The target is a DUF930 domain-containing protein from Hyphomicrobiales, possibly just one domain of it. The site, approached by an antibody Fv, combines helices, loops and a few strand residues. All structures and effects here come from structure prediction, and real binding may differ.

Target: MVRTAVASIIAALILFSGPASASDKLQKHLEDILKRMDPATRLEQVCDAEAMKRINRDNRELRIDRSVVSAITEPRVKGDTLSGSGAAFRSRGKWYQYSFTCKATPDRLRVISFEYKVGHEIPEAQWSQHGLYQ

Starting design: VH: EVQLVESGGGLVQPGRSLTLSCGASGFTLRDYGMHWVRQAPGKGLEWVSGISGLGGRKGYADSVKGRFIISRDNAKNSLYLHMRSLTAEDTALYYCAKTDEEGDVSYNGLAYWGQGTLVTVSS VL: QSVLTQPPSVSAAPGQKVAISCSGSTSIFEEYYVSWYQQFPGTAPKLLLYDDNYRFSGIPDRFSGSKSGTSATLGITGLQTGDEAVYFCSTRQSRFRPRLFGGGTKLTVL

The two are predicted to dock like this:
Amino acid sequence: MVRTAVASIIAALILFSGPASASDKLQKHLEDILKRMDPATRLEQVCDAEAMKRINRDNRELRIDRSVVSAITEPRVKGDTLSGSGAAFRSRGKWYQYSFTCKATPDRLRVISFEYKVGHEIPEAQWSQHGLYQ
Amino acid sequence: EVQLVESGGGLVQPGRSLTLSCGASGFTLRDYGMHWVRQAPGKGLEWVSGISGLGGRKGYADSVKGRFIISRDNAKNSLYLHMRSLTAEDTALYYCAKTDEEGDVSYNGLAYWGQGTLVTVSS
Amino acid sequence: QSVLTQPPSVSAAPGQKVAISCSGSTSIFEEYYVSWYQQFPGTAPKLLLYDDNYRFSGIPDRFSGSKSGTSATLGITGLQTGDEAVYFCSTRQSRFRPRLFGGGTKLTVL
Repeated sequence: MVRTAVASIIAALILFSGPASASDKLQKHLEDILKRMDPATRLEQVCDAEAMKRINRDNRELRIDRSVVSAITEPRVKGDTLSGSGAAFRSRGKWYQYSFTCKATPDRLRVISFEYKVGHEIPEAQWSQHGLYQ
Repeated sequence: EVQLVESGGGLVQPGRSLTLSCGASGFTLRDYGMHWVRQAPGKGLEWVSGISGLGGRKGYADSVKGRFIISRDNAKNSLYLHMRSLTAEDTALYYCAKTDEEGDVSYNGLAYWGQGTLVTVSS
Repeated sequence: QSVLTQPPSVSAAPGQKVAISCSGSTSIFEEYYVSWYQQFPGTAPKLLLYDDNYRFSGIPDRFSGSKSGTSATLGITGLQTGDEAVYFCSTRQSRFRPRLFGGGTKLTVL
């Protein structure tokens, strides 16, 4: 039985995708981990990973290290598309709201398309009500 | 060997506060999703709260949201449940539970459980 | 909050087999995996199955799981008197993803 840290491996993909595209070995390993998740969790995880990848690529100064697509409100699932306006990411120890639309492959192992809009910083006094912390 | 030992339960009056602790050994607590599950006498299991292994996420059952706070102290390898505004409906045996796999969210079930600590809320 | 429904009790003789059902919505069972727990009186729950049908370490293969539509099933064959316990199904919910447990099924081995 292979025991792997899901968040650590997904975070490692985000960290390594910055200096180079995900290697075939790394991508296959992440897909194997994702396959063990239920379909709903898989969709959220792959969309969180894509959010960090895309937002970091477009905004290199942010250095995002976490994303929670369900932070403020539950996102809507329609087919293999996840969308919402209550997502949050962590950038340099602070949390920011964002909205997004994320379409995954039918097996929910890869993202076909991802669109987002960065919103406002979430005041620290509000973190606990959304289950967010440093 | 993974061990989880809950403590801090007892008899309290309604409206009061109580903090439960779960001491962990045999693993690094911060790497795993950790959960509190309670069982009222003669009743089934009720999930209470969870905290992600690598930061960023906490969750609460609707019945305790706003009153309970889950936290951990990585230096002490300990999990906590801070309970406020207790009512008789909070009377239960409280279990600390751990997933088998590392990660921010448990997806494979709750593999390891402590023996529980009893909280009784009565006037 | 969504509900997982289990029969309150089932019984069978030693050596026989039983199926313990767990009913839920199609949306829950299409989107989330089921886990199963065994609980003896006065003890903590023990994980039997996860991911619908995978046995946790040390669980004998006479325990099995399946899921389709609105139902998940724990199957136990070759019943032993030591299998007498309460069995819970569990899955996640959609809103902020809290865990959901069924009400439990008491298995009596006669």

H: and L: mark the antibody's heavy and light chains, each numbered sequentially; unprefixed residues are the target's. The parent is the best design so far.

## Variant 1

What follows from changing L:phenylalanine 96 to arginine and L:arginine 97 to lysine? The first has no stable target contact; the second grazes Glu74.

Prediction: Predicted affinity increases, and this variant becomes the parent. L:Arg96 lies along the Ser70–Glu74 loop, hydrogen-bonding to the backbone of Ser70, Ala71 and Ile72. Arginine's donors suit exposed carbonyls, a plausible explanation, although the non-contacting L:Lys97 changes too.

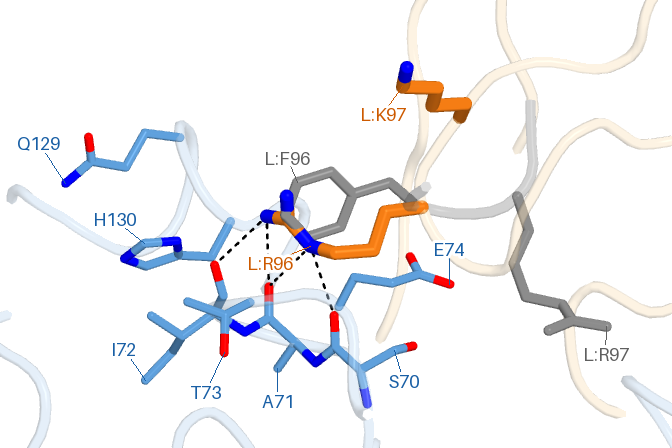
L:phenylalanine 96 to arginine and L:arginine 97 to lysine beside Ser70–Glu74, with old side chains gray, new ones orange and target residues blue. The close-ups each come from a single predicted structure, whose polar contacts are dashed; the text goes by what most predictions agree on, which may be fewer bonds.

## Variant 2

H:Ser52 brushes Tyr133, L:Ser94 brushes Glu74, and L:Tyr33 contacts Asp38 and hydrogen-bonds to Met37's backbone. What if we change H:serine 52 to aspartate, L:tyrosine 33 to phenylalanine and L:serine 94 to tyrosine?

Prediction: This is a poorer predicted binder, with no reliable pose. Losing the L:Tyr33 hydroxyl may matter, but the substitutions cannot be separated.

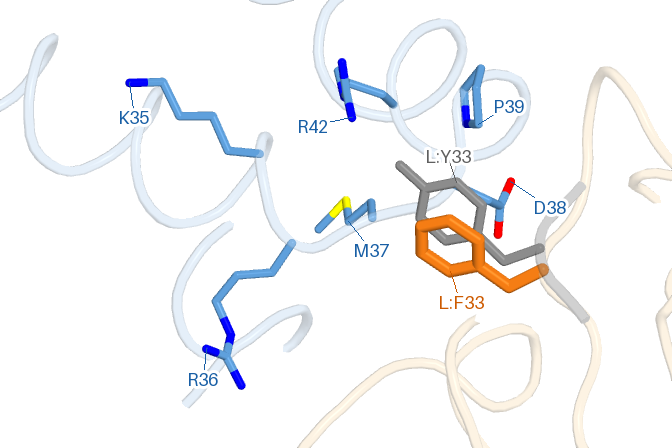
L:tyrosine 33 to phenylalanine beside Met37 and Asp38.

## Variant 3

Consider H:serine 52 to tyrosine, H:glycine 55 to arginine, H:asparagine 108 to isoleucine and L:tyrosine 32 to methionine. H:Ser52 grazes Tyr133, H:Gly55's backbone hydrogen-bonds to Arg66, H:Asn108 lacks steady contacts, and L:Tyr32 rests against Ala40. How does the variant fare?

Prediction: It is expected to be a much weaker binder and cannot be placed confidently. Crowding, or added positive charge near Arg66, might be responsible.

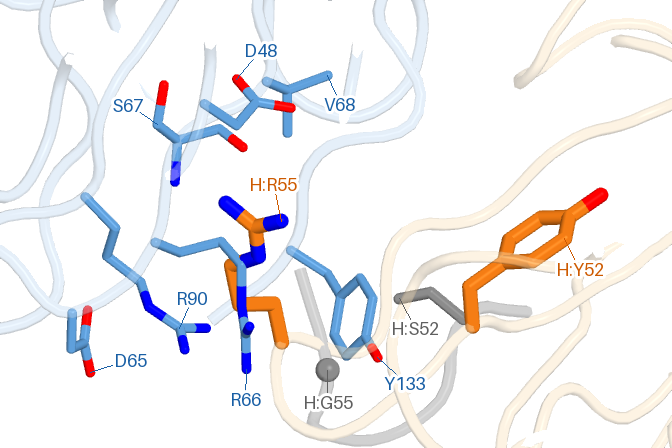
H:glycine 55 to arginine and H:serine 52 to tyrosine, overlaid on the parent's pose near Arg66 and Tyr133.

## Variant 4

What about H:serine 106 to valine and H:asparagine 108 to leucine? Only the serine touches the target, lightly, at Thr41.

Prediction: A large predicted loss follows, and the pose is uncertain. The parent's sparse contacts here do not explain it; these polar residues may support the loop's shape.

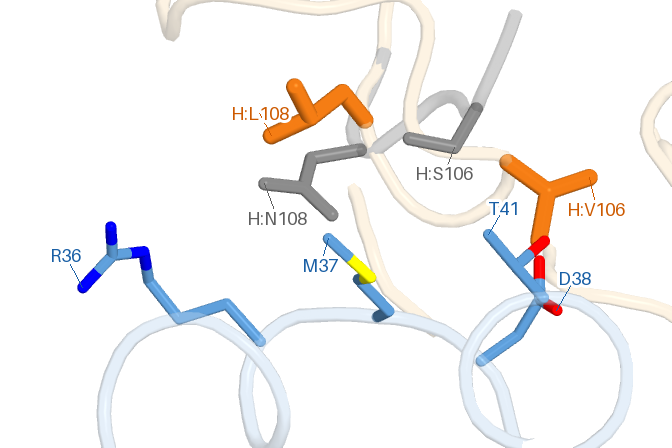
H:serine 106 to valine and H:asparagine 108 to leucine, overlaid on the parent's pose near Met37 and Thr41.

## Variant 5

Take H:lysine 58 to threonine, H:glutamate 102 to alanine, L:tyrosine 33 to tryptophan and L:arginine 95 to leucine. H:Lys58 contacts Gly131 and Tyr133, H:Glu102 has no steady partner, and L:Tyr33 meets Met37 and Asp38. L:Arg95 touches Ala40, Glu44, Glu74 and Pro75, close to Arg108. What is the effect?

Prediction: The combination is predicted to be beneficial and is carried forward. In a shifted pose, L:Trp33 covers Arg36, Met37 and Asp38, while L:Leu95 sits against Glu44, Ser70 and Pro75. H:Thr58 retains the backbone bond to Gly131. Broader aromatic packing and relief of repulsion from Arg108 may both contribute.

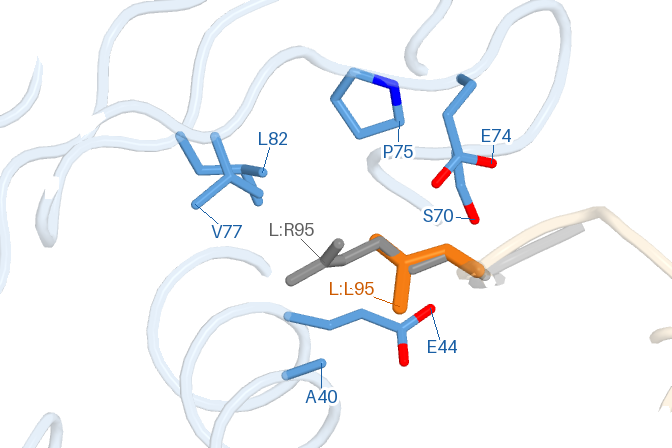
L:arginine 95 to leucine among Glu44, Ser70 and Pro75.

## Variant 6

H:Gly56 skims Gly131–Tyr133, H:Arg57 contacts Val68 and His130's backbone, and H:Tyr107 touches Arg3 and Thr41. What comes of changing H:glycine 56 to asparagine, H:arginine 57 to glycine and H:tyrosine 107 to glycine?

Prediction: Predicted affinity decreases sharply. The pose moves and H:Asn56 reaches Thr4, Arg66 and Tyr133, but the new glycines make little or no contact. Removing two large side chains probably costs more than the asparagine adds.

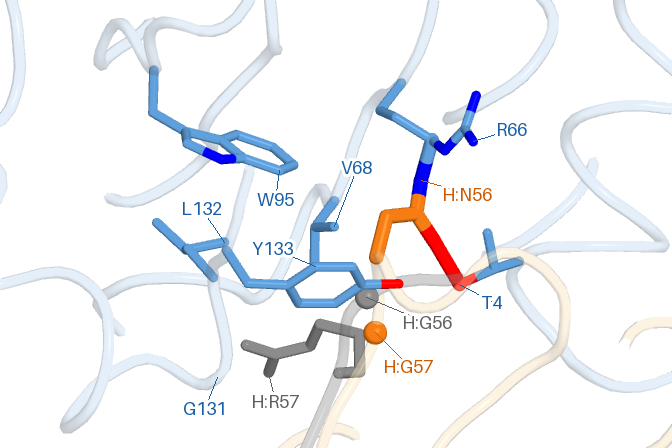
H:glycine 56 to asparagine and H:arginine 57 to glycine near Arg66, Val68 and Tyr133.

## Variant 7

Suppose we change L:glutamate 31 to glutamine, L:tryptophan 33 to tyrosine and L:arginine 96 to threonine. L:Glu31 bonds to Ala40 and pairs with Arg108, L:Trp33 covers Arg36–Asp38, and L:Arg96 follows Ser70–Glu74. What happens?

Prediction: The result is a far poorer predicted binder, lacking a dependable pose. Glutamine cannot form the salt bridge and threonine is probably too short to span the loop, though neither is tested alone.

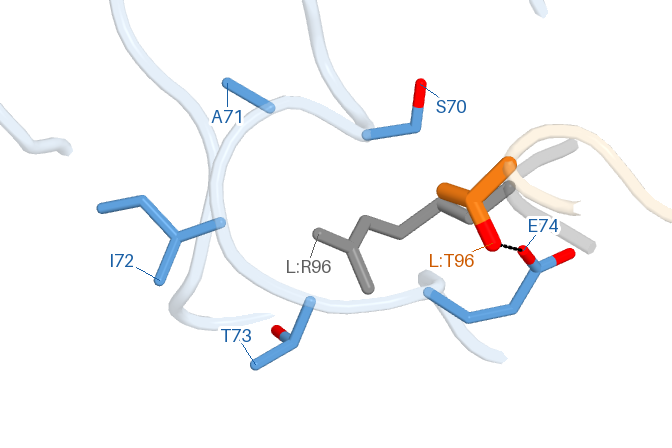
L:arginine 96 to threonine beside Ser70–Glu74.

## Variant 8

How do H:arginine 30 to serine, H:serine 52 to isoleucine and H:valine 105 to tyrosine affect the design? Of the old residues, only H:Ser52 reaches the target, grazing Tyr133.

Prediction: They bring a large predicted gain, giving a new parent. H:Tyr105 nestles against Val6, Ile33, Met37 and Gln45, while the other two make no lasting contact. As the pose adjusts, H:Arg57 gains a salt bridge to Glu44 and hydrogen bonds to Ser70. Filling a largely hydrophobic patch is a likely contributor, though not an isolated one.

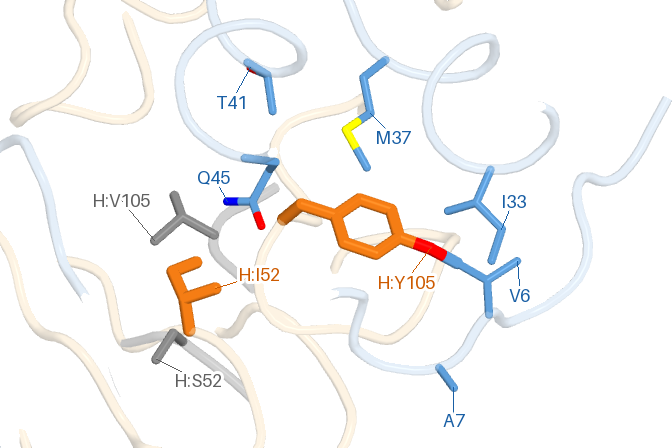
H:valine 105 to tyrosine and H:serine 52 to isoleucine with Val6, Ile33, Met37 and Gln45, the earlier binder overlaid on this variant's pose.

## Variant 9

H:Tyr105 fills that patch, L:Trp33 spans Arg36–Pro39, and L:Tyr54 has no steady contact. What if we change H:tyrosine 105 to glutamate, L:tryptophan 33 to tyrosine and L:tyrosine 54 to methionine?

Prediction: The set is predicted to be strongly deleterious. H:Glu105 keeps only Gln45. L:Tyr33 hydrogen-bonds to Met37's backbone but loses Arg36 and Pro39. A carboxylate probably suits the hydrophobic patch poorly.

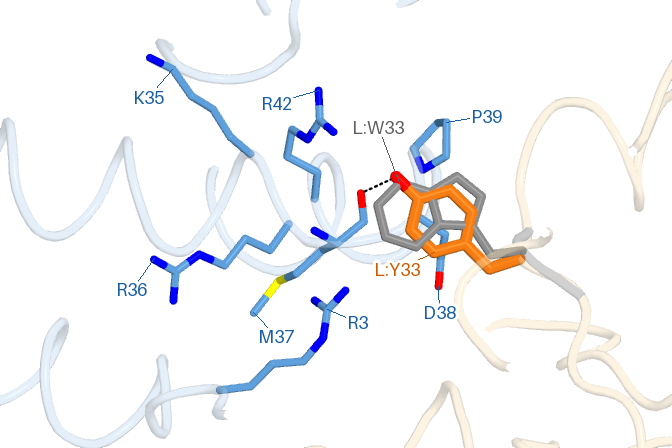
L:tryptophan 33 to tyrosine beside Arg36–Pro39.

## Variant 10

What results from H:glycine 56 to tryptophan and L:tyrosine 32 to arginine? The glycine skims Gly131 and Tyr133; the tyrosine rests on Ala40.

Prediction: A much weaker binder is expected. H:Trp56 meets Ala7 and Arg66, and L:Arg32 keeps Ala40. However, H:Arg57 loses Tyr133 and its bond to Ser70's backbone, and L:Glu31 loses a bond to Ala40's backbone. The substitutions may disturb their neighbours.

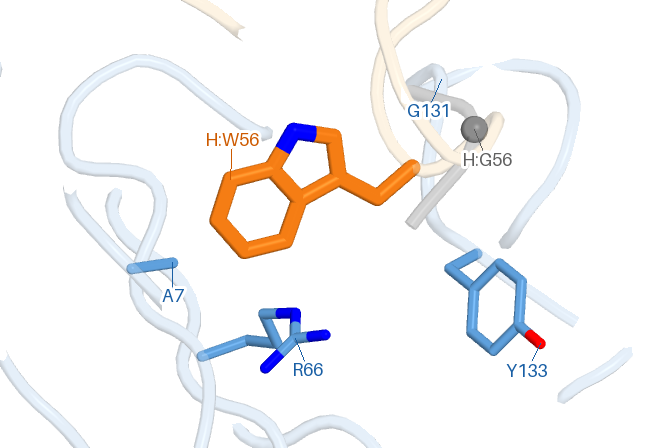
H:glycine 56 to tryptophan near Ala7 and Arg66.

## Variant 11

H:Gly56 touches the target only lightly, whereas H:Arg57 engages Glu44, Val68, Ser70 and Tyr133. How do H:glycine 56 to aspartate and H:arginine 57 to phenylalanine fare?

Prediction: Predicted affinity decreases greatly. In an altered pose, H:Asp56 forms salt bridges with Arg66 and Arg90, but H:Phe57 retains only Val68. The new charge pairs apparently cannot replace arginine's polar network.

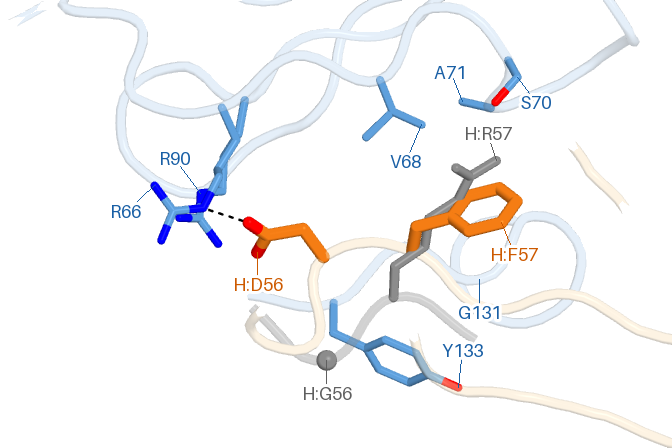
H:glycine 56 to aspartate and H:arginine 57 to phenylalanine near Arg66, Val68 and Arg90.

## Variant 12

Consider H:tyrosine 105 to asparagine, L:tryptophan 33 to tyrosine, L:tyrosine 50 to threonine and L:arginine 55 to leucine. The first two old residues cover the hydrophobic patch and Arg36–Pro39; the others lack stable contacts. What follows?

Prediction: This is a predicted loss. H:Asn105 touches only Met37, while L:Tyr33 bonds to Met37's backbone but gives up Arg36. Reduced packing is the likely cause.

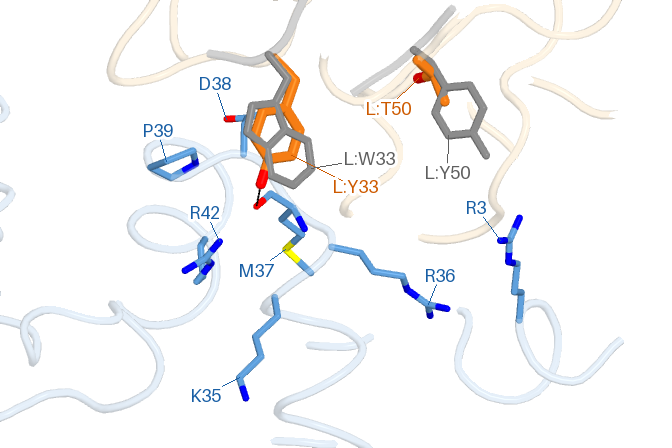
L:tryptophan 33 to tyrosine and L:tyrosine 50 to threonine, shown with Arg36–Pro39.

## Variant 13

H:Gly55 grazes Tyr133; H:Arg57 engages Glu44, Val68, Ser70 and Tyr133; L:Leu95 meets Ala40, Glu44, Glu74 and Pro75; and L:Arg96 follows Ser70–Glu74. What about H:glycine 55 to alanine, H:arginine 57 to serine, L:leucine 95 to phenylalanine and L:arginine 96 to tryptophan?

Prediction: Together they are predicted to be highly deleterious, and no trustworthy pose emerges. Losing both arginines' hydrogen bonds is a plausible reason.

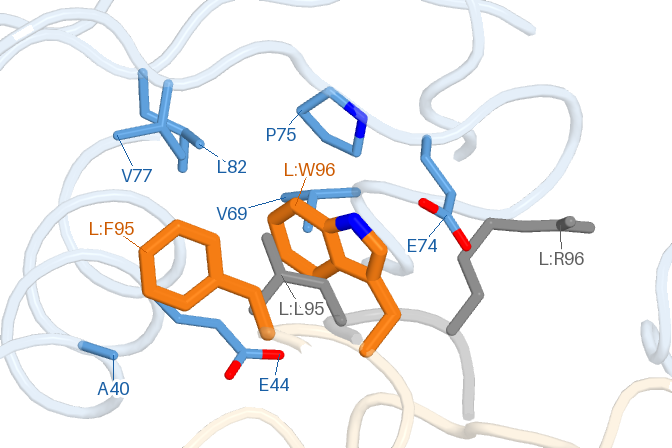
L:leucine 95 to phenylalanine and L:arginine 96 to tryptophan near Glu44, Glu74 and Pro75.

## Variant 14

Take H:alanine 102 to proline, H:tyrosine 107 to phenylalanine, L:leucine 95 to arginine and L:arginine 96 to tryptophan. H:Ala102 has no steady partner, H:Tyr107 touches Thr41, and the light-chain pair sits as just described. What is the effect?

Prediction: This variant is a much poorer predicted binder. H:Pro102 reaches Thr4, H:Phe107 adds Met37, and the pose shifts. L:Arg95 pairs with Glu44, while H:Arg57 loses Glu44, Val68 and Tyr133. L:Trp96 stays on the loop but hydrogen-bonds only to Ser70. Competition for Glu44 and fewer loop bonds may both contribute.

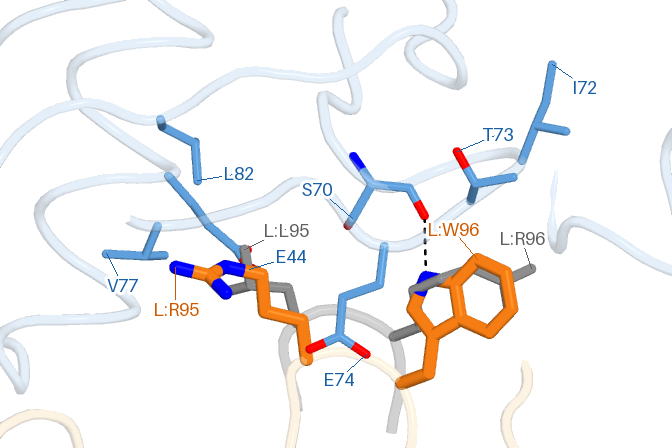
L:leucine 95 to arginine and L:arginine 96 to tryptophan near Glu44, Ser70 and Glu74.

## What the target wants

The best design is variant 8, which also carries the substitutions of variants 1 and 5. It is expected to be a much stronger binder than the starting design.

Final design: VH: EVQLVESGGGLVQPGRSLTLSCGASGFTLSDYGMHWVRQAPGKGLEWVSGIIGLGGRTGYADSVKGRFIISRDNAKNSLYLHMRSLTAEDTALYYCAKTDEAGDYSYNGLAYWGQGTLVTVSS VL: QSVLTQPPSVSAAPGQKVAISCSGSTSIFEEYWVSWYQQFPGTAPKLLLYDDNYRFSGIPDRFSGSKSGTSATLGITGLQTGDEAVYFCSTRQSLRKPRLFGGGTKLTVL

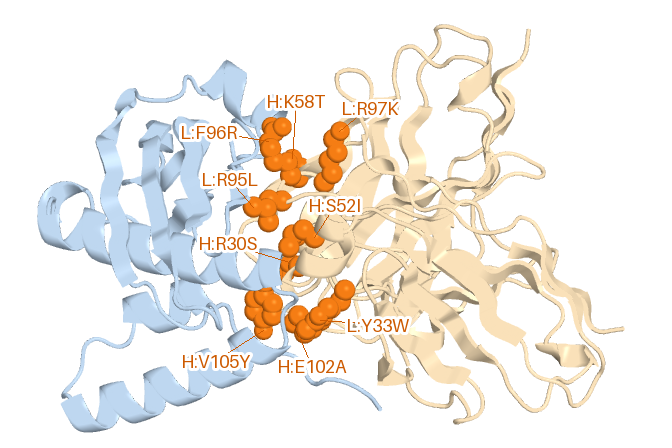
The final complex, with the target pale blue, the binder pale orange and side chains that differ from the start as orange spheres.

The predictions favor arginine at H:57, to engage Glu44 and Ser70, and at L:96, to bond with the Ser70–Ile72 backbone. They favor large aromatics around Met37, namely H:Tyr105 and L:Trp33, and an uncharged L:Leu95 against Pro75. Salt bridges support these contacts: L:Glu31 with Arg108, H:Glu101 with Arg3 and Arg36, and L:Arg92 with Glu44.

They disfavor replacing H:Arg57 or L:Arg96, putting smaller polar or acidic residues at H:105, enlarging H:Gly55 or H:Gly56, and making H:Ser106 and H:Asn108 hydrophobic. Because every variant combines substitutions, each single-position preference remains an inference.